The starting design was a 69-residue minibinder against a zinc finger CHC2-type domain-containing protein from Flavonifractor plautii.

Target sequence: MRDNLAYEIKRLLPAVAVFSAYGLPPNRSGFVQCPFHQGDRHASLKVYSGNKAGWHCFGCGAGGSVIDFAMRYFGISFREACLRLNEDFHLGLSDNKPSRAEISARLQAREKEDAKKEADSAVYYQVVEEHRRLLALKKALAPNRDAADYIHPLYAEAVKRLPYLEWWLEENIEMGR

Starting design: MKKEDYEKMVKEAKKKGEEYLKNNPGKKIDDEIMYKIAKEVVKVLKKEGVKDADEKIESIVNIIMYFFD

Predicted complex (target, then binder):
């Protein structure tokens, strides 16, 4: 991102805190009624928690960082949103260009995060491939009428393992995004 | 298929895949090779009296995929 202000805002402000402060506290599941599309009777906007917290509305597709939220919610530019968040949350941040040391630290942090995301993606897609292989095995060895009382041990293993892998993939879907 | 046919299919698919890797060190069994092996497995199953073995090409490929992909 272009300046020190935007970088620090994203690092310092969890999306849950920002949404809560502006009158949109997420429920226990992390959802709010979306303020950006009409008739959101089913709280369709997910506010993500944690270090990489952003938001996404499953009803209208809007989403992004806390800065993107402020831009849309207040109808203001990117720079105005950064200044507004800095002021409203008393962050005391400078609008100056980052130093050589700050730039170096940001590049290193980005490289570490990129490596983690790549590692997480690799793990996720290893499980996707194992799931694919077990589905193929289940299909190949499915009982038929001529052997209705026979269950090949590998078929039984596939049937046993598939629900766990499906649960794991659903629980960890963010690793593959 | 009968019980015996399932067992023959799995056993022969695994055997042929292992033979391929032994005879081709450093190579992987890609999709093209899976089908080549599956065709060889079908030939063995036909000789052993497995009815409609030709119809099992995709099942055999799926078994090879499970063990070797």
């Amino acid at each position: 991102m272009r300046d020190n202000l935007a970088y620090e805002i994203k690092r310092l402000l969890p999306a849950v805190a920002v949404f809560s402060a502006y009158g949109l506290p997420p429920n226990r599941s992390g959802f709010v009624q979306c303020p950006f599309h009409q008739g959101d009777r089913h709280a369709s906007l997910k506010v993500y928690s944690g270090n990489k917290a952003g938001w996404h509305c499953f009803g209208c597709g809007a989403g992004g960082s806390v800065i993107d939220f402020a831009m849309r919610y207040f109808g203001i530019s990117f720079r105005e949103a950064c200044l507004r968040l800095n002021e409203d949350f008393h962050l005391g941040l400078s609008d100056n260009k980052p130093s050589r040391a700050e730039i170096s630290a940001r590049l290193q942090a980005r490289e570490k995060e990129d490596a983690k995301k790549e590692a997480d993606s690799a793990v996720y897609y290893q499980v996707v491939e194992e799931h694919r292989r077990l589905l193929a095995l289940k299909k190949a060895l499915a009982p038929n009428r001529d052997a209705a009382d026979y269950i090949h041990p590998l078929y039984a293993e596939a049937v046993k393992r598939l629900p766990y892998l499906e649960w794991w993939l659903e629980e960890n879907i963010e690793m593959g995004r | 298929m009968k019980k015996e046919d399932y067992e023959k299919m799995v056993k022969e698919a695994k055997k042929k895949g292992e033979e391929y890797l032994k005879n081709n060190p450093g190579k992987k069994i890609d999709d093209e090779i899976m089908y080549k092996i599956a065709k060889e497995v079908v030939k063995v199953l036909k000789k052993e009296g497995v009815k409609d073995a030709d119809e099992k090409i995709e099942s055999i490929v799926n078994i090879i995929m499970y063990f070797f992909d």

All structures and binding effects here are computational predictions, with no experimental measurements behind them.

The binder sat on the target through two helices. From helix 1, Y6 and V10 met the target's L141, while K3, Y6, E7 and V10 reached a loop carrying Y150 and H152. Y6 also hydrogen-bonded to the target's N144 and the backbone of A142. Binder helix 3 lay along a target helix from R132 to L141, with I63 against A140 and L141, and F67 reaching L154. At the binder's end, D69 formed a salt bridge with the target's R132.

## Step 1: S59P

The binder's S59, in helix 3, rested against the target's A140. Swapped into the starting design, S59P made little difference to predicted binding. Proline still touched A140, although binder Y66 lost its contact with target L134 and binder D69 no longer lay near target E129. The site seemed to tolerate a rigid ring, and serine stayed.

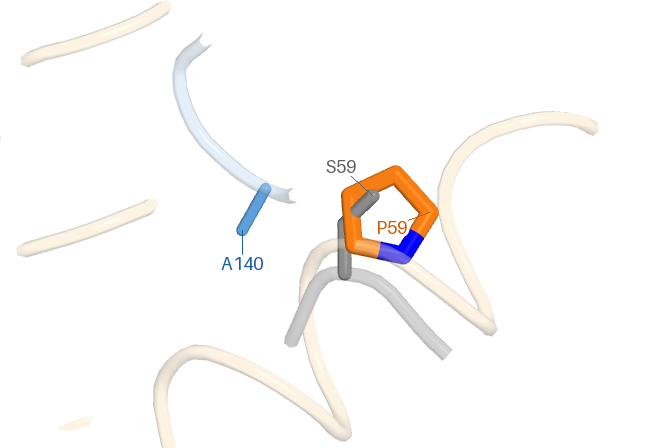
S59P beside target A140, with the old side chain gray, the new one orange and target residues blue. In every panel, a dashed line is a polar contact in that particular model; the description keeps to bonds found in a majority of the models.

## Step 2: E7K

E7, in binder helix 1, hydrogen-bonded to the target's Y150. Per the model, E7K probably impaired recognition severely, and it was dropped. The variant could not be placed reliably on the target. Lysine cannot accept a hydrogen bond from a tyrosine hydroxyl as glutamate can, which may explain the loss, though the charge reversal could also matter.

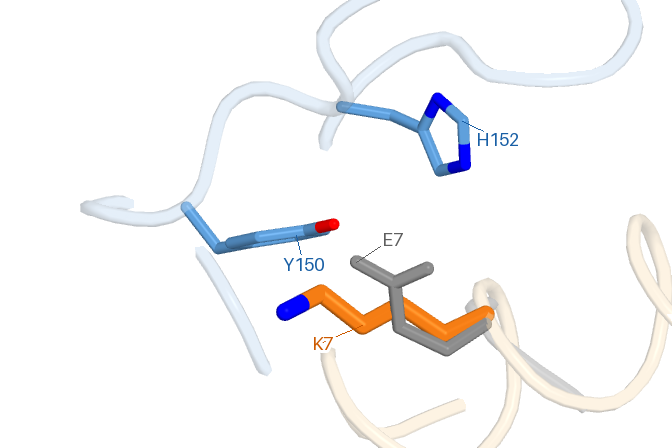
E7K laid onto the earlier design's pose, with target Y150 and H152.

## Step 3: S59N

The next mutation replaced S59, the binder's contact with target A140, with asparagine. In the S59N variant, predicted recognition improved, and this became the working design. N59 kept the contact and added a hydrogen bond to the backbone of A140. Its amide probably reached a partner that serine was too short for and proline could not bond to.

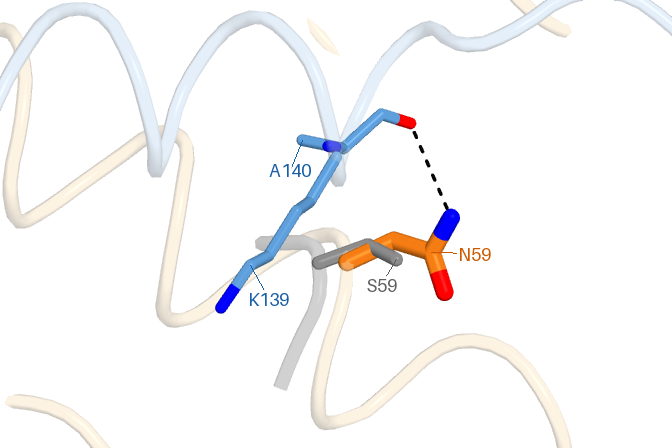
S59N with target K139 and A140.

## Step 4: F67A

F67, in binder helix 3, leaned against the target's L154. Predicted affinity for F67A fell far below that of the working design, so phenylalanine remained. No dependable binding pose emerged. Removing the ring plausibly took away hydrophobic cover for L154, or support for the binder's own fold.

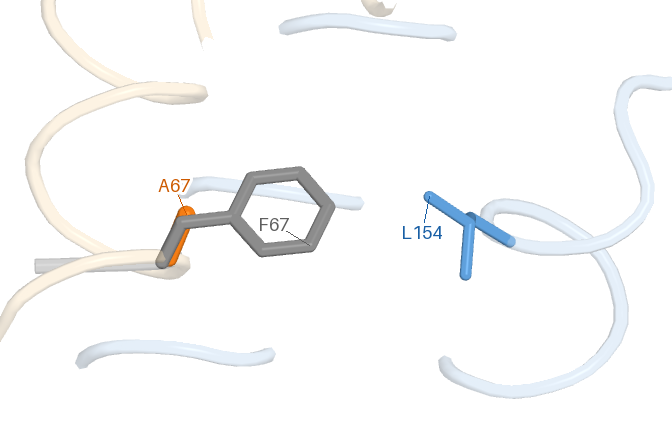
F67A superimposed on the earlier design's pose, with target L154.

## Step 5: K3M

The binder's K3, early in helix 1, lay against the target's Y150. Introducing K3M sharply weakened predicted binding, and the mutation was set aside. The model was unsure where this variant sat. Methionine is about as long as lysine but uncharged, suggesting that a flexible chain alone was not enough here.

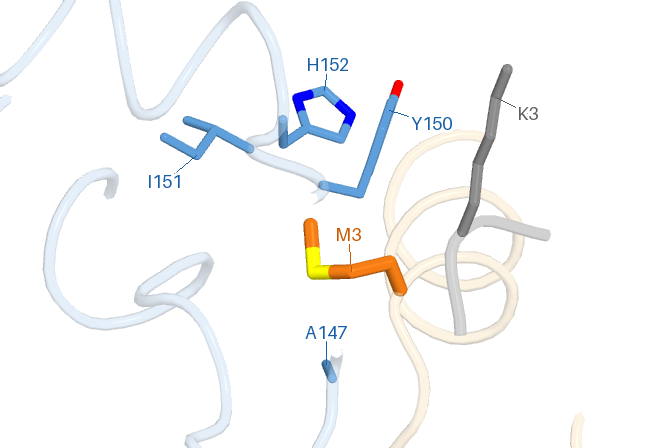
K3M with target A147, Y150, I151 and H152.

## Step 6: E7K

The mutation of binder E7, the hydrogen-bond partner of target Y150, was repeated with N59 now present. The model again indicated that E7K greatly impaired recognition, and glutamate was kept. The pose was once more uncertain. The added bond on helix 3 apparently could not offset this change on helix 1.

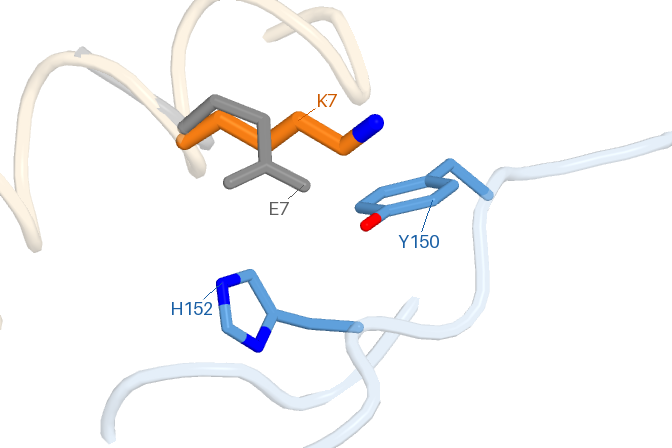
E7K overlaid on the earlier design's pose, beside target Y150 and H152.

## Step 7: V10Y

V10, in binder helix 1, nestled against the target's L141 and H152. In the V10Y variant, predicted recognition was much poorer than in the working design, which stayed unchanged. No trustworthy arrangement of the complex was found. Tyrosine may simply have been too large for a space that valine fitted.

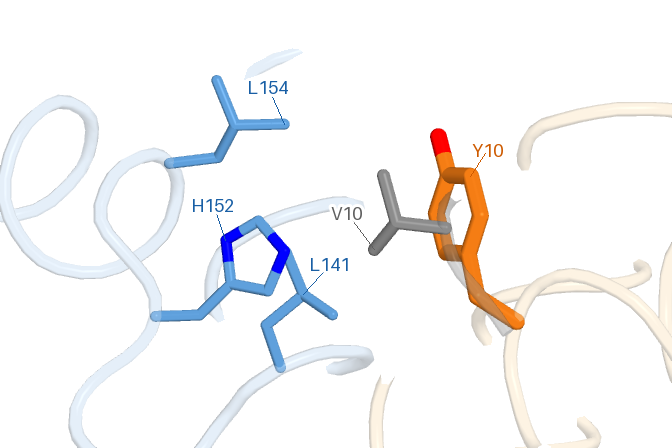
V10Y with target L141, H152 and L154.

## Step 8: K3Y

Here tyrosine replaced the binder's K3, which lay along the ring of target Y150. Expected affinity declined steeply with K3Y, and it was not carried forward. Its placement was unreliable, so there was no evidence of useful stacking between the rings. Like methionine, tyrosine removed the charge, a possible common cause.

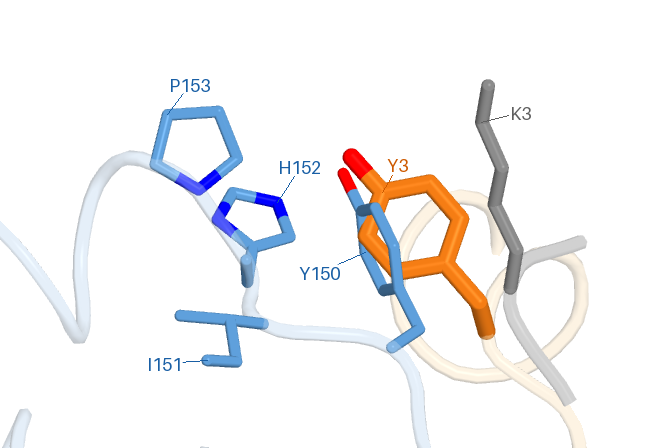
K3Y laid onto the earlier design's pose, with target Y150, I151, H152 and P153.

## Step 9: M65F

In the working design, M65 of binder helix 3 touched the target's R132 and A136. Substituting phenylalanine boosted predicted binding, and M65F joined N59 in the working design. F65 held both contacts and added target R133. A broad, flat ring can lie against the long side chains of arginines, and it probably covered this patch more fully than methionine.

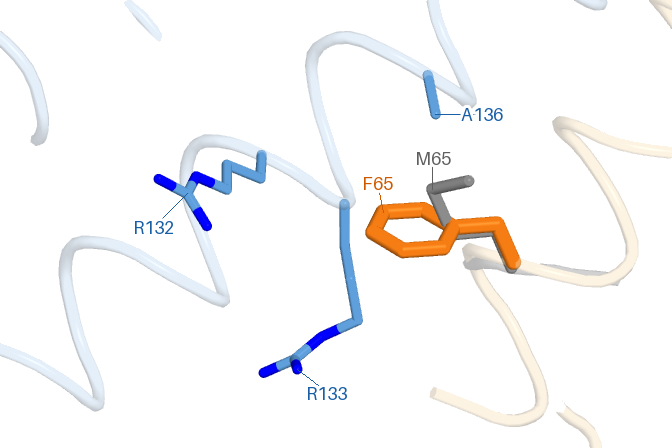
M65F with target R132, R133 and A136.

## Step 10: K3F

Phenylalanine was tried next in place of binder K3, the neighbor of target Y150. According to the model, K3F probably harmed recognition badly, so lysine stayed. F3 still touched Y150, and the contacts alone did not explain the drop. It did fit the pattern of uncharged, largely hydrophobic residues faring poorly here.

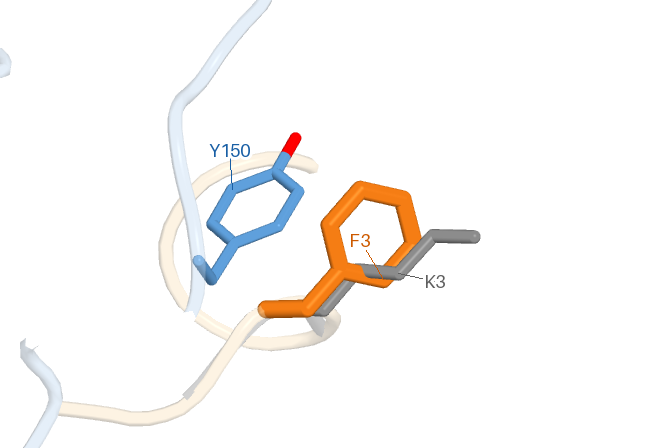
K3F beside target Y150.

## Step 11: Y66V

By now Y66, in binder helix 3, rested on the target's R133 and L137. The Y66V variant was predicted to recognize the target far less well than the working design and was discarded. The model could not settle on a pose. Valine probably lacked the reach to span both target residues, and its branched shape also suits helices less well.

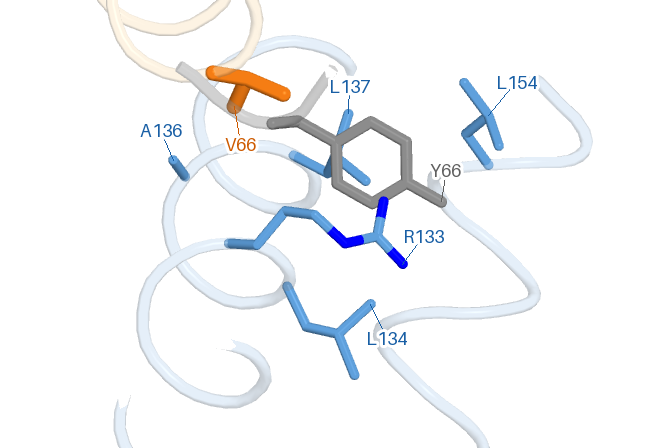
Y66V with target R133, L134, A136, L137 and L154.

## Step 12: V10A

This mutation shortened the binder's V10, which contacted target L141 and H152, to alanine. Computed affinity for V10A dropped far below the working design's, and valine was retained. The binding pose was again in doubt. Since both a larger and a smaller residue had fared badly, the position probably called for a close fit in size.

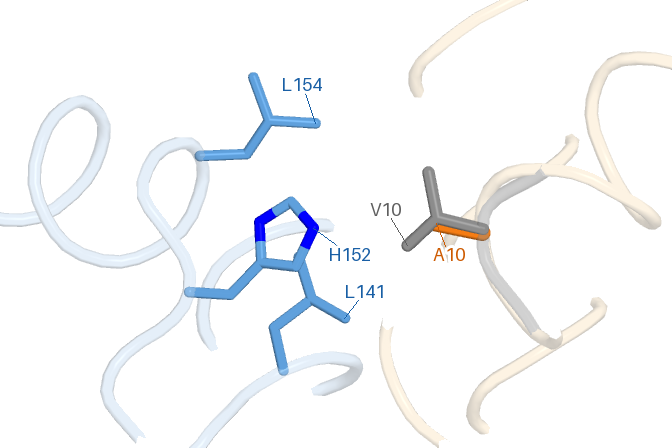
V10A superimposed on the earlier design's pose, with target L141, H152 and L154.

## Step 13: D69S

The binder's terminal D69 no longer showed its initial salt bridge in the working design, but it still sat near the target's negatively charged E129. Swapping in D69S strengthened predicted binding, and the mutation was kept alongside N59 and F65. S69 only grazed target R133, so the gain more likely came from relieving charge repulsion than from a new contact.

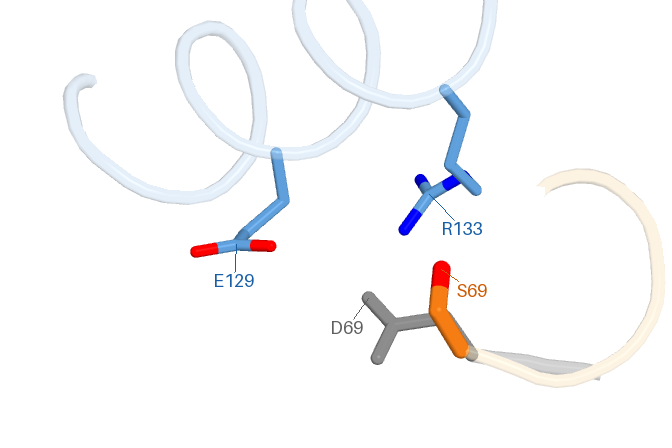
D69S with target E129 and R133.

## Step 14: K3E

This mutation reversed the charge of binder K3, beside target Y150. Per the model, K3E probably left recognition about intact, and the working design kept lysine. E3 still lay against Y150. Elsewhere, binder M1 gained a backbone hydrogen bond to target D146 and binder F67 regained a lapsed contact with target L154, while binder N62 lost touch with target A140. Set beside methionine, tyrosine and phenylalanine, this suggested that position 3 favored a charged, water-friendly side chain of either sign.

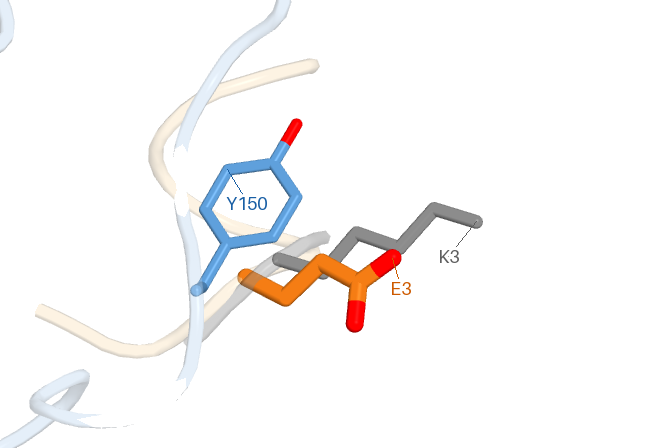
K3E beside target Y150.

## Step 15: F65M

The binder's F65, spanning target R132, R133 and A136, was changed back to methionine. In the F65M variant, predicted recognition was poorer than in the working design, so the ring stayed. M65 touched only R132, and renewed contact between binder F67 and target L154 did not compensate. The reversal supported the idea that wider coverage explained phenylalanine's advantage.

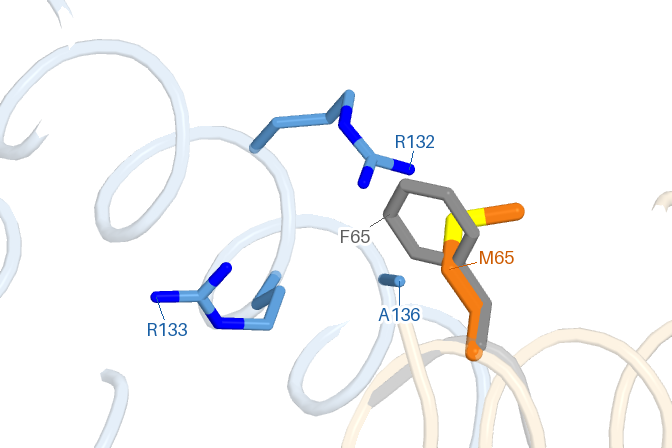
F65M with target R132, R133 and A136.

## Step 16: N62D

N62, in binder helix 3, contacted the target's A136 and A140. Predicted affinity with N62D was about level with the working design, and asparagine remained. D62 kept the contact with A136 but not with A140. The two side chains are similar in shape, and the added charge seemed to bring little net benefit or cost.

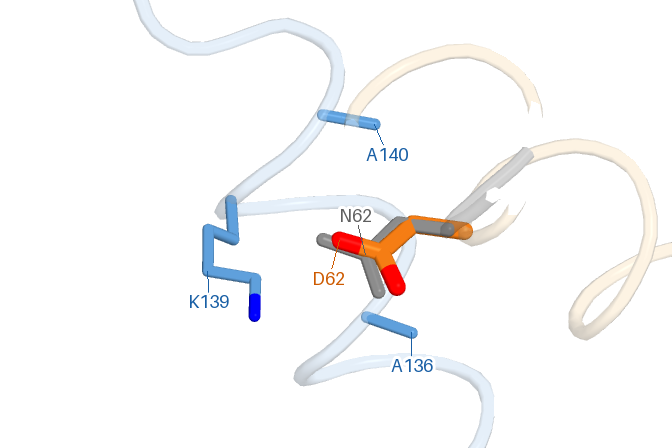
N62D with target A136, K139 and A140.

## The final design and the target's preferences

The best design overall carried S59N, M65F and D69S. It was predicted to bind far better than the starting design, and its interface was modelled with confidence.

Final design: MKKEDYEKMVKEAKKKGEEYLKNNPGKKIDDEIMYKIAKEVVKVLKKEGVKDADEKIENIVNIIFYFFS

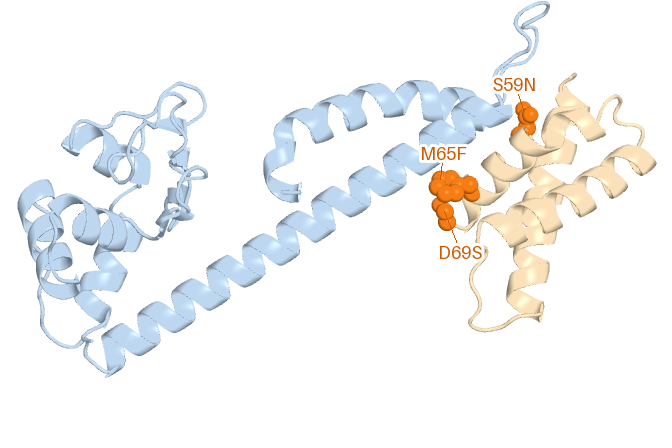
The whole final complex, with the target pale blue, the binder pale orange and side chains that differ from the start as orange spheres.

On binder helix 1, the predictions favor a charged residue at position 3 beside the target's Y150, and a valine-sized hydrophobic residue at position 10 against L141 and H152. Binder Y6 touched the target's L141 and Y150 and bonded to the A142 backbone, while binder I63 covered A140 and L141. Neither was mutated, so their alternatives remain untested.

On binder helix 3, the predictions favor asparagine at 59 to bond with the target's A140 backbone, and aromatic rings at 65 and 66 to cover R132, R133, A136 and L137. Position 62 accepted asparagine or aspartate. At the binder's end, neutral serine was preferred to an acid near the target's E129.

The predictions argue against hydrophobic replacements at binder position 3, much larger or smaller residues at 10, and trimming the rings at 66 or 67. They also favor keeping glutamate over lysine at 7. Neither E7 nor F67 showed a target contact in the final model, yet mutating each had been costly earlier, so a residue without a visible contact should not be assumed free to change.